The starting design is a 63-residue minibinder with three helices, set against an IS200/IS605 family transposase from Phycisphaerae. The target sequence may represent one domain of that protein.

Target: MPRNVYWELHYHFVWRTKDNSPMLAPAVEQLTHKFLVHRALQTPEAIVHAVGGIEDHVHMAVSLPPTVQLAEWVGDLKGATSHHINHGPSGPGALAWQTGYGVVSFGKRDLPWVVEYVRNQREHHAAGRVQDRLERITQMEVSPPEGEPC

Starting design: DLSYLARLLSVEELRQLVAAALARWREGEESGRFSEEAMERFRARYLHLKRMLEEREAEEAAQ

Structure prediction before any mutation:
């Protein structure tokens, strides 16, 4: 763990249910968001600012230290969450994720509006006021191989 | 406003997270091994979680 490094790193993550299936009905959504927040907070120094979504995707706004490998972190979060949900009261097959995710960084000045966007996903999607940068999931279509600079 | 995030966790889960964050912050103060920036992050995490716990407890009192 870094002891003498300054960092201020805020990330927005987005990912979808498999085939955009509306698996996140209210009861499944509540359990999913609960587990996501609980699991994310097991990461040392992590701060969860918001979790949200509608029936076919999830958004999270978090602050993470630079020692976190983002692809591994979100992959673990997605895998652990679907496993937990499918072995709980919702039953097997209740939740499956599409491969891939979107991540963007944002500055402290943007934190309030990103949090509002994440918390009010249903309103934003119903009104057609979505932020393209925060909805983009194109990892399966991205040309650069793993390890190339962003 | 942290009330919505607080509702996603039980009071027991929040108490455990708050206790761990407080212990981390106290360890940093006692050891002196961390930069001021790291100590502020430990403090900020503790306060963030503590506010979530307070919101959760306030909701239970209002029921």
């Amino acid at each position: 763990m870094p002891r003498n490094v300054y960092w201020e790193l805020h990330y927005h993550f987005v990912w979808r249910t498999k085939d955009n299936s509306p698996m996140l009905a209210p009861a499944v959504e509540q359990l999913t968001h609960k587990f996501l927040v609980h699991r994310a907070l097991q990461t040392p120094e992590a701060i969860v600012h918001a979790v949200g979504g509608i029936e076919d995707h999830v958004h999270m706004a978090v602050s993470l230290p630079p020692t976190v490998q983002l692809a591994e972190w979100v992959g673990d979060l997605k895998g652990a969450t679907s496993h937990h949900i499918n072995h709980g009261p919702s039953g097997p097959g209740a939740l499956a994720w599409q491969t891939g995710y979107g991540v963007v960084s944002f500055g402290k000045r943007d934190l309030p509006w990103v949090v509002e966007y994440v918390r009010n996903q249903r309103e934003h999607h119903a009104a057609g006021r979505v932020q393209d940068r925060l909805e983009r999931i194109t990892q399966m279509e991205v040309s650069p191989p793993e390890g190339e600079p962003c | 406003d942290l009330s919505y995030l607080a509702r996603l966790l039980s009071v027991e889960e929040l108490r455990q997270l708050v206790a761990a964050a407080l212990a981390r912050w106290r360890e940093g103060e006692e050891s002196g091994r961390f930069s001021e920036e790291a100590m502020e992050r430990f403090r900020a995490r503790y306060l963030h979680l503590k506010r979530m716990l307070e919101e959760r407890e306030a909701e239970e009192a209002a029921q």

The binder's first helix lays Tyr4, Leu5 and Leu8 across the target's His33, Lys34, Val48, His49, Ala50 and Arg119. From the second helix, Glu13 and Leu17 meet target His38 and Leu41, while Arg24 forms a salt bridge with target Glu45. The third helix runs along the target's Tyr6, Trp7 and the stretch from Leu41 to Val48.

All structures and binding outcomes here come from computed models of the complex, not from measurements. Each variant is built on and compared with the working design, the best so far, and every mutation is in the binder.

## Position 37

What follows from E37D, in the third helix?

Predicted binding is improved, and the variant becomes the working design. Asp37 rests against target Tyr6 just as Glu37 did. It keeps the negative charge on a shorter side chain with less freedom to lose, which may help, though the contacts alone do not explain the gain.

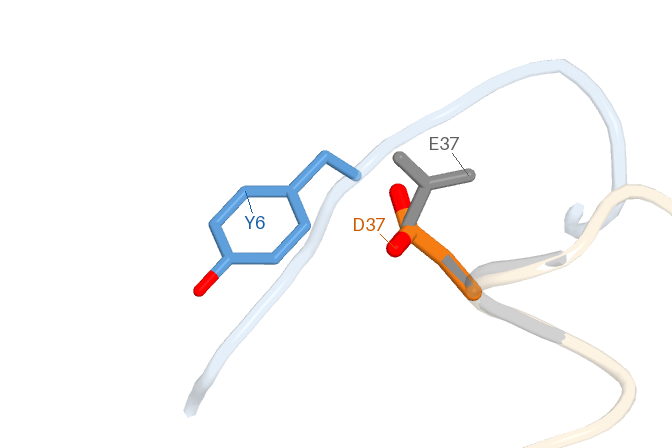
E37D beside target Tyr6, with the old side chain gray, the new one orange and target residues blue. Here and below, any dashes link polar atoms that lie close in one sampled model; the discussion ignores those that don't recur across predictions.

## Positions 33 and 45

How does R33K/R45K, in a loop and the third helix respectively, compare?

It ranks better, and both mutations are carried forward. Arg33 sat against target Arg3, a like charge, whereas Lys33 has no lasting contact. Lys45 retains the arginine's hydrogen bonds to the backbone of target Leu41 and Ala46, adds one to Thr43, and packs against Ile47 as well as Glu45. Elsewhere, binder Leu17 gains target His38, while Leu5 leaves target Val48 and His49 and Arg24 loses its salt bridge. Relief of repulsion and a compact ammonium group among backbone carbonyls are both plausible benefits, but they cannot be separated here.

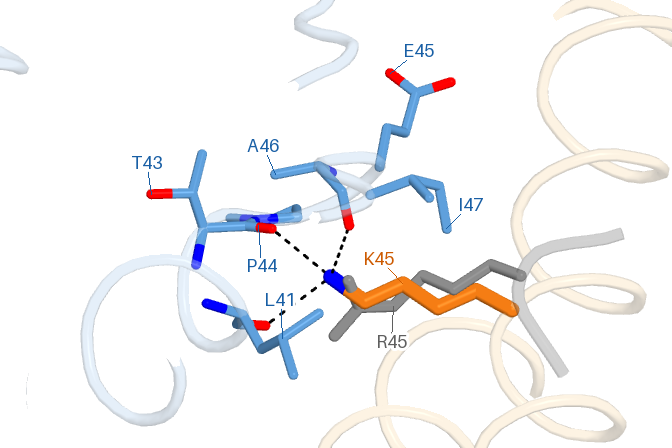
R45K with target Leu41 and the stretch from Thr43 to Ile47.

## Position 8

What does L8P do in the first helix?

It is predicted to be strongly deleterious. Leu8 lies against target His33 and Lys34, and with proline the model finds no reliable placement for the binder. Proline is shorter and lacks the backbone NH that a helix uses, so it probably disturbs both packing and local shape.

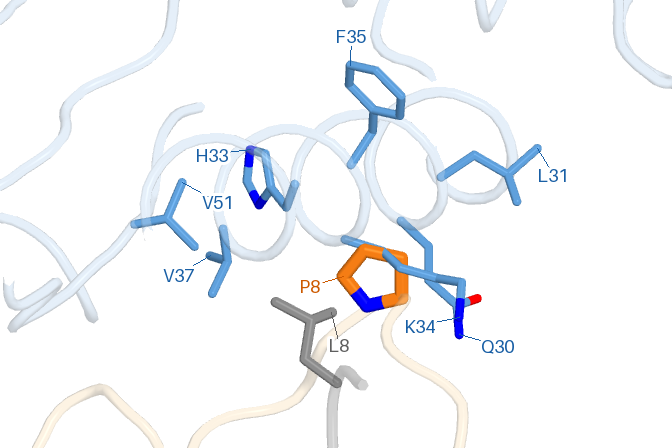
L8P overlaid on the working design's pose, near target His33, Lys34 and Val37.

## Position 17

How does L17F, in the second helix, fare?

It ranks far worse. Leu17 fits against target His38, Leu41 and Gln42, but the phenylalanine variant has no dependable binding mode. Both residues are hydrophobic, so the rigid, wider ring is the likely difficulty.

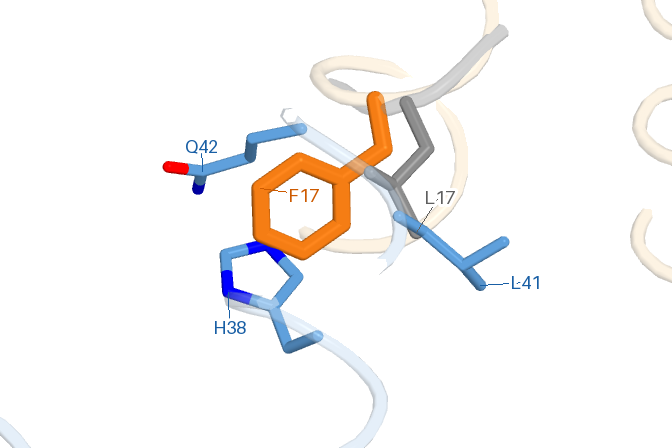
L17F superimposed on the working design's pose, with target His38, Leu41 and Gln42.

## Positions 10 and 41

What is the effect of S10F/R41Y, in the first loop and the third helix?

Predicted binding is greatly reduced. Ser10 only grazes target Lys34, while Arg41 lies against target Trp7. With both polar residues made aromatic, the binder cannot be placed with confidence, and neither mutation can be singled out as the cause.

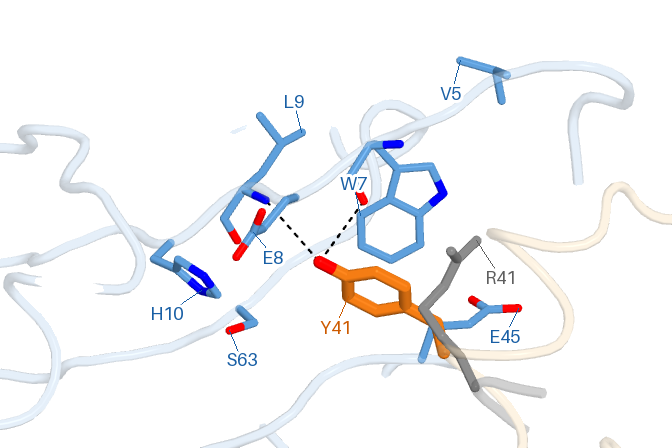
R41Y among target residues including Trp7, Glu45 and Ser63.

## Positions 4 and 37

Where does Y4L/D37E, in the first and third helices, rank?

It ranks worse. Tyr4 spans target Val51 and Arg119, whereas Leu4 reaches only Arg119. Asp37 now just brushes target Tyr6, and Glu37 packs there and hydrogen-bonds to its backbone. Binder Leu5 also regains target Val48. Losing the broad ring may be costly, but this variant also reverses the favorable E37D, so the share of each is uncertain.

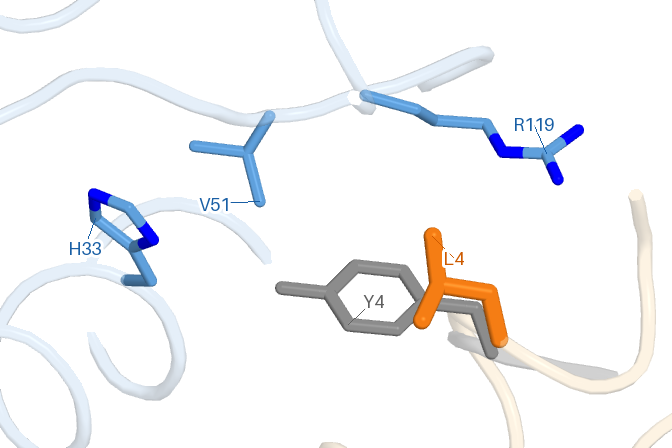
Y4L with target His33, Val51 and Arg119.

## Position 36

What does E36Q do near the start of the third helix?

It is predicted to be neutral, and the working design keeps Glu36. Neither side chain has a persistent contact with the target, which probably explains why removing the charge matters so little.

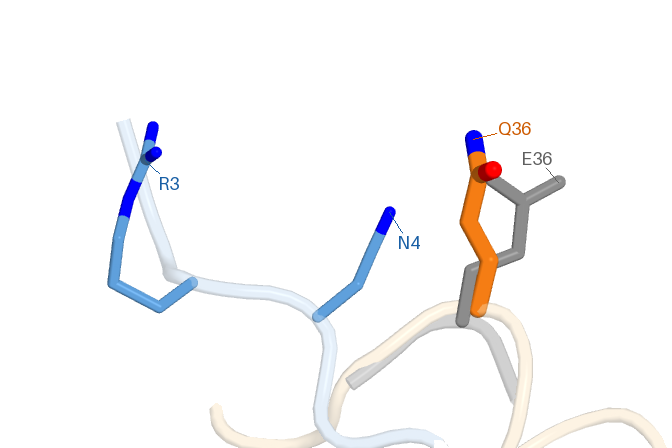
E36Q with target Arg3 and Asn4.

## Positions 35 and 41

How does the calculation treat S35N/R41Y, in the third helix and the loop before it?

The pair is disfavored. Asn35, like Ser35, only skims the target's N-terminal loop. Tyr41 keeps target Trp7, extends to Glu45 and Ile47, and hydrogen-bonds to the backbone of Glu45 and Ser63. Binder Leu5 and Leu8 also gain contacts, while Leu17 loses target His38. A fuller interface therefore need not rank higher. The loss of Arg41's charge near target Glu45 could contribute, but its effect is not isolated.

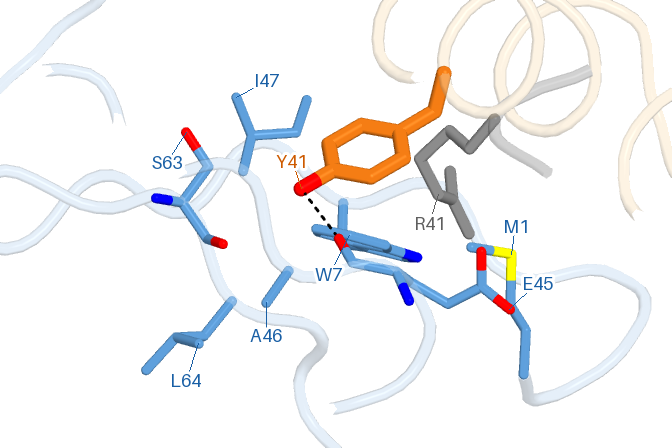
R41Y with target residues including Trp7, Glu45, Ile47 and Ser63.

## Position 33

What comes of K33Y, in the loop between the second and third helices?

Predicted binding is reduced. Neither Lys33 nor Tyr33 holds a steady contact with the target, and binder Tyr4 and Leu5 actually gain target Ala50 and Val48, respectively. The contacts leave this result unexplained.

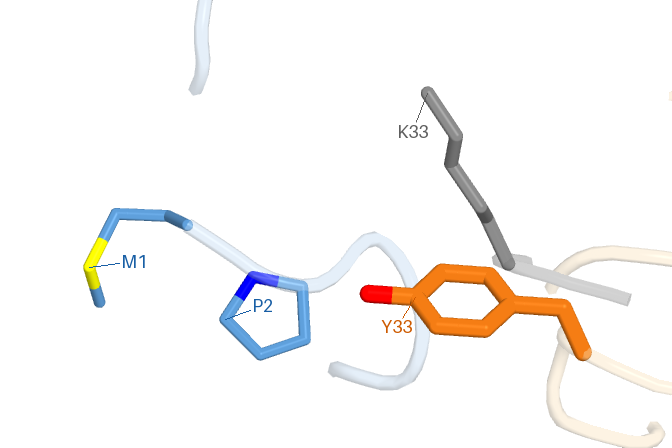
K33Y with target Met1 and Pro2.

## Positions 41 and 45

How does R41W/K45R, within the third helix, perform?

It is predicted to destabilize the complex substantially. Trp41 spreads from target Trp7 to Glu45, Ile47, Ser63 and Leu64, and bonds to the Glu45 backbone. Arg45 keeps the backbone hydrogen bond to target Ala46 but loses those that Lys45 made to Leu41 and Thr43. Binder Leu5 and Arg24 recover their starting contacts, while Glu13 loses a salt bridge to target Lys34 and Leu17 leaves target His38. The added aromatic surface seems not to repay the lost polar bonds, although either mutation could be responsible.

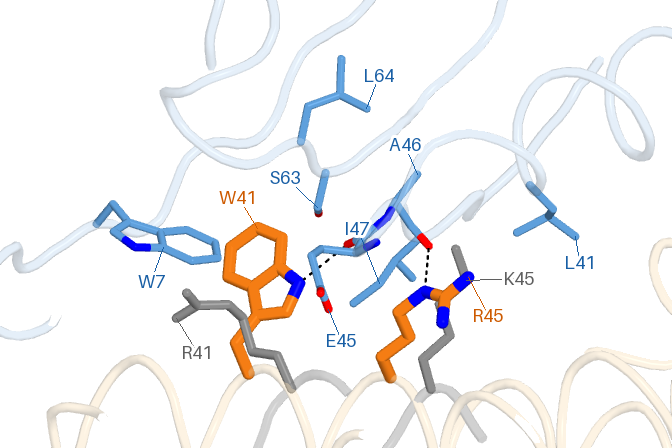
R41W/K45R with target residues including Trp7, Leu41, Glu45, Ala46 and Ile47.

## Position 45

What happens with K45I, in the third helix?

The calculation strongly disfavors it. Lys45 donates hydrogen bonds to the backbone of target Leu41, Thr43 and Ala46, which the isoleucine side chain cannot do, and no trustworthy arrangement of the complex emerges. This site appears to need a long side chain ending in a positively charged donor.

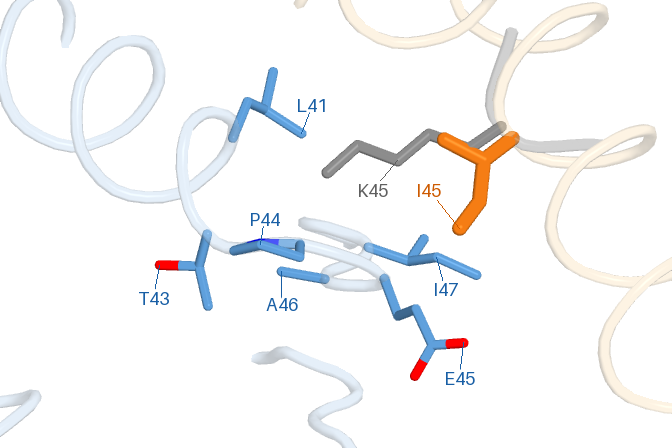
K45I with target Leu41, Thr43, Ala46 and their neighbors.

## Positions 8 and 17

What is the result of L8A/L17F, in the first and second helices?

Predicted binding falls sharply. Ala8 touches target Lys34 and Val37 but gives up His33, while Phe17 meets the same target His38, Leu41 and Gln42 as leucine did. Binder Leu5 shifts from target Val37 to Val48 and His49, and His48 gains target Ile47. L17F was already strongly deleterious alone, so this says little about Ala8. Touching the same neighbors evidently does not ensure an equally good fit.

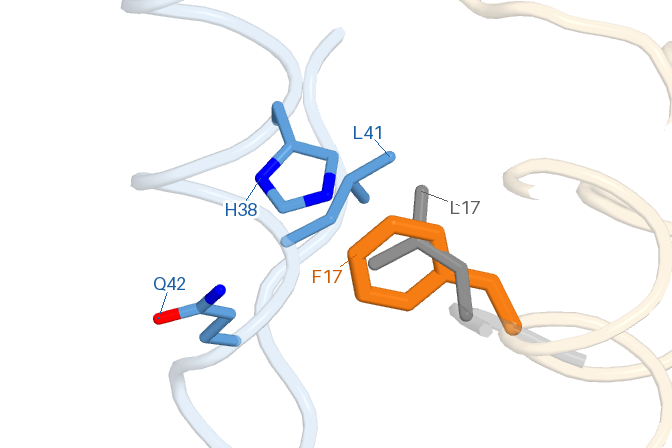
L17F with target His38, Leu41 and Gln42.

## Position 42

How does F42M, in the third helix, compare?

It is predicted to be beneficial and joins the working design. Met42 packs against target Glu45 as Phe42 did, and the salt bridge from binder Arg24 to Glu45 returns. A slimmer, flexible side chain may leave more room for those charged groups to meet.

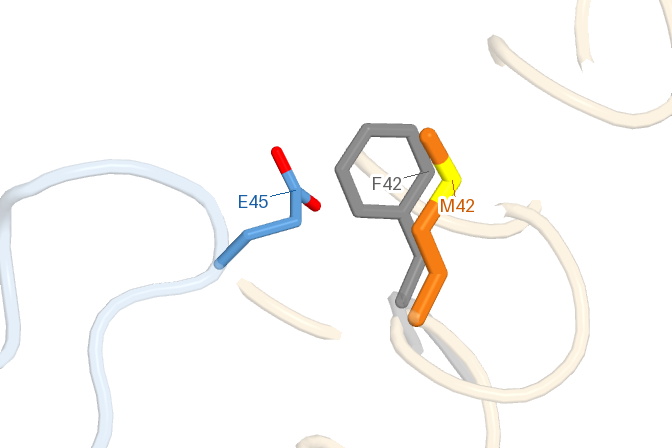
F42M beside target Glu45.

## Positions 5 and 34

What does L5M/F34W do, in the first helix and the second loop?

The variant ranks worse. Met5 extends from target Val37 to Val48, His49 and Ala50, and Trp34 packs on target Pro2 where Phe34 only grazed Arg3. Binder Tyr4 trades target Arg119 for His33, Leu8 gains target Gln30, and Leu9 loses target Val37 and His38. This suggests a less favorable seating of the first helix, without showing which mutation causes it.

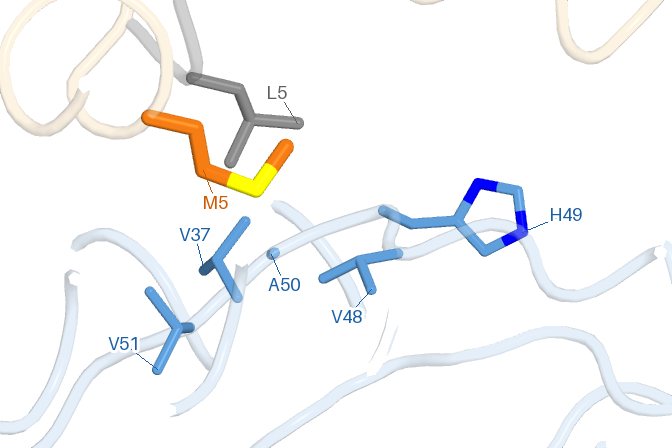
L5M with target Val37 and the strand from Val48 to Val51.

## Position 5

What follows from L5N, in the first helix?

It is predicted to be highly deleterious. Leu5 packs against target Val37, whereas Asn5 only brushes that residue and the Val48 to Ala50 strand. Binder Asp1 gains a backbone hydrogen bond with target Arg119, and Met42 loses target Glu45. A short polar amide is probably a poor match for this largely nonpolar patch.

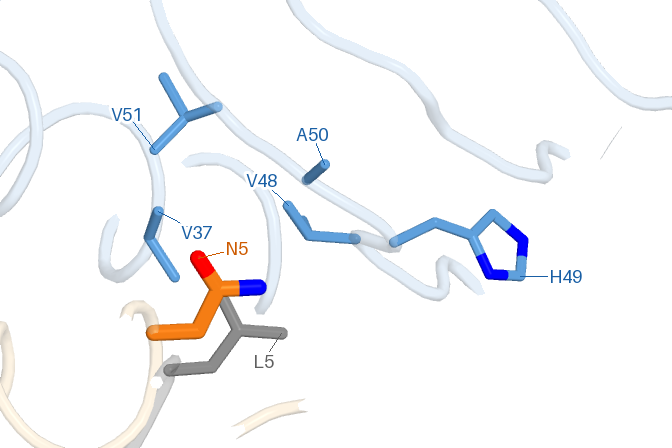
L5N with target Val37, Val48, His49, Ala50 and Val51.

## Position 17

Where does L17Y, in the second helix, rank?

It ranks far below the working design. Leucine's packing against target His38, Leu41 and Gln42 gives way to a complex with no well-defined arrangement. Together with the phenylalanine variants, this suggests that an aromatic ring fits poorly here, with or without a hydroxyl.

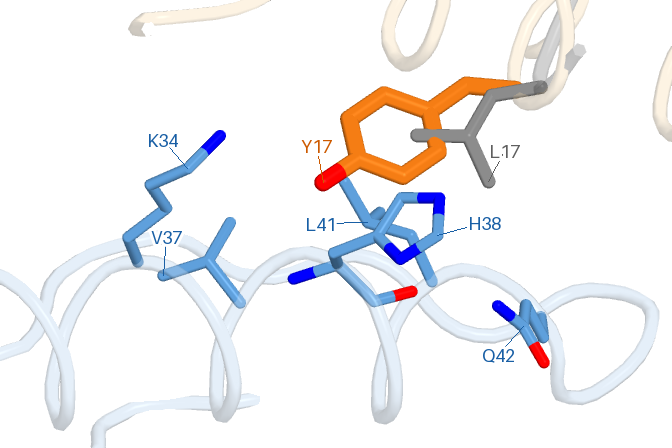
L17Y laid over the working design's pose, near target His38, Leu41 and Gln42.

## Position 34

What is the effect of F34D, in the second loop?

Predicted binding is reduced. Phe34 lightly touches target Arg3, and Asp34 makes no lasting contact despite its complementary charge. Binder Arg41 replaces Arg24 as the salt-bridge partner of target Glu45 and loses its bond to the target's Trp7 backbone. Met42 also leaves Glu45, while Tyr4 and Leu5 gain packing on the target's strand. Phe34 may matter mainly by supporting the binder's own loop.

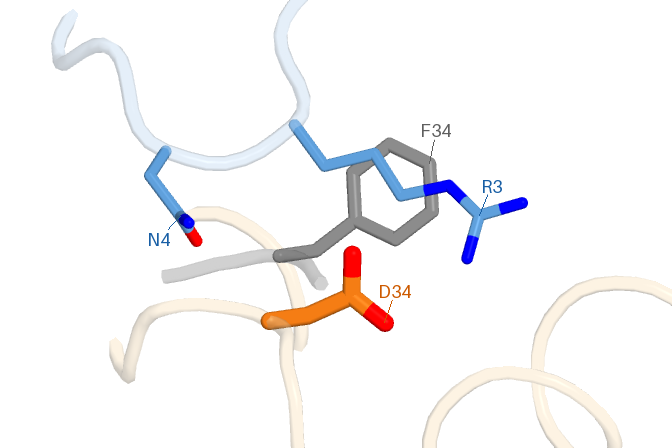
F34D with target Arg3 and Asn4.

## Position 49

How does L49V, in the third helix, fare?

It is predicted to stabilize the complex and is retained. Leu49 packs against target Leu41, which Val49 hardly reaches, but binder Lys45 now packs there. Binder Leu5 gains target Val48 and Leu8 gains a backbone hydrogen bond with target Lys34, while Leu9 loses target Val37. The smaller residue may let its neighbors settle more closely.

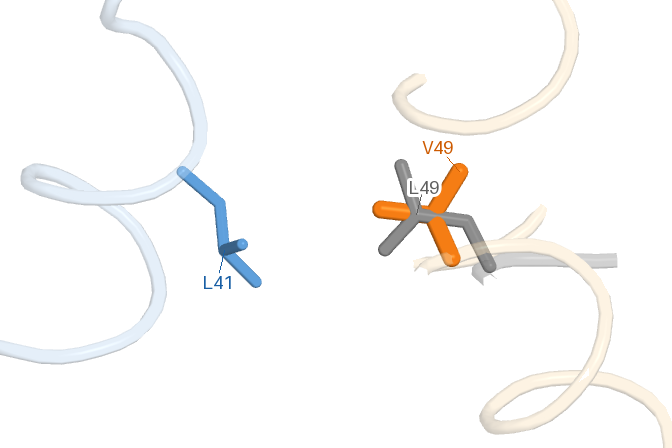
L49V beside target Leu41.

## Positions 5 and 17

What comes of L5F/L17A, in the first and second helices?

The pair is strongly disfavored. Leu5 packs against target Val48 and His49, and Leu17 against target His38 and Leu41. With one enlarged and the other trimmed, the model cannot place the binder reliably. Crowding at position 5, a gap at position 17, or both could account for it.

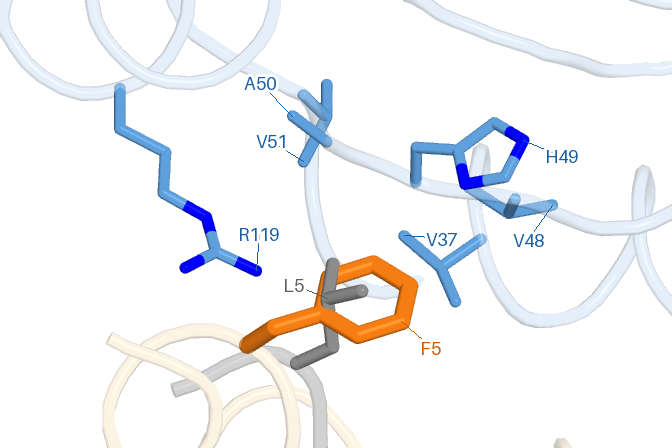
L5F with target Val37, Arg119 and the strand from Val48 to Val51.

## What the target favors

The best design carries R33K/E37D/F42M/R45K/L49V. It ranks far better than the start, and its interface is predicted with confidence.

Final design: DLSYLARLLSVEELRQLVAAALARWREGEESGKFSEDAMERMRAKYLHVKRMLEEREAEEAAQ

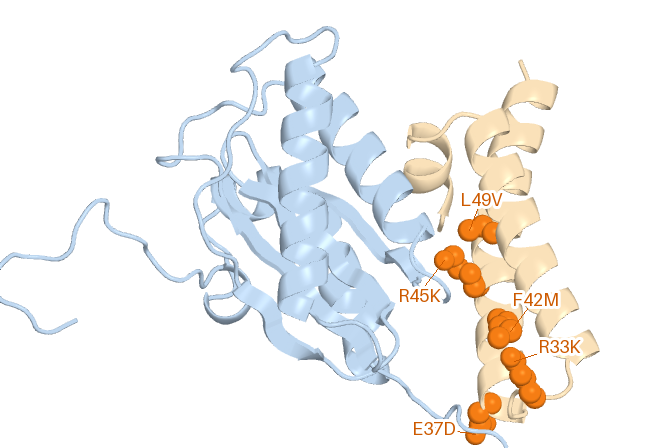
The whole final complex, with the target pale blue, the binder pale orange and the side chains that differ from the start as orange spheres.

The predictions favor leucines at binder positions 5, 8 and 17, covering the target's Val48 and His49, His33 and Lys34, and His38 and Leu41, respectively. They favor lysine at 45, where it bonds to the backbone of target Leu41, Thr43 and Ala46. Around these, the modelled interface keeps Tyr4 against target Arg119 and Arg41 against target Trp7, though both were changed only in pairs. Binder Glu13 and Arg24 supply salt bridges to target Lys34 and Glu45.

Modest reductions in size are favored along the third helix: aspartate at 37, methionine at 42 and valine at 49. The calculations argue against asparagine at 5, proline at 8, aromatic rings at 17, tyrosine at 33, aspartate at 34 and isoleucine at 45, and every variant with a ring at 41 ranks worse. For this target, they favor well-fitted aliphatic side chains and well-placed polar bonds over added bulk.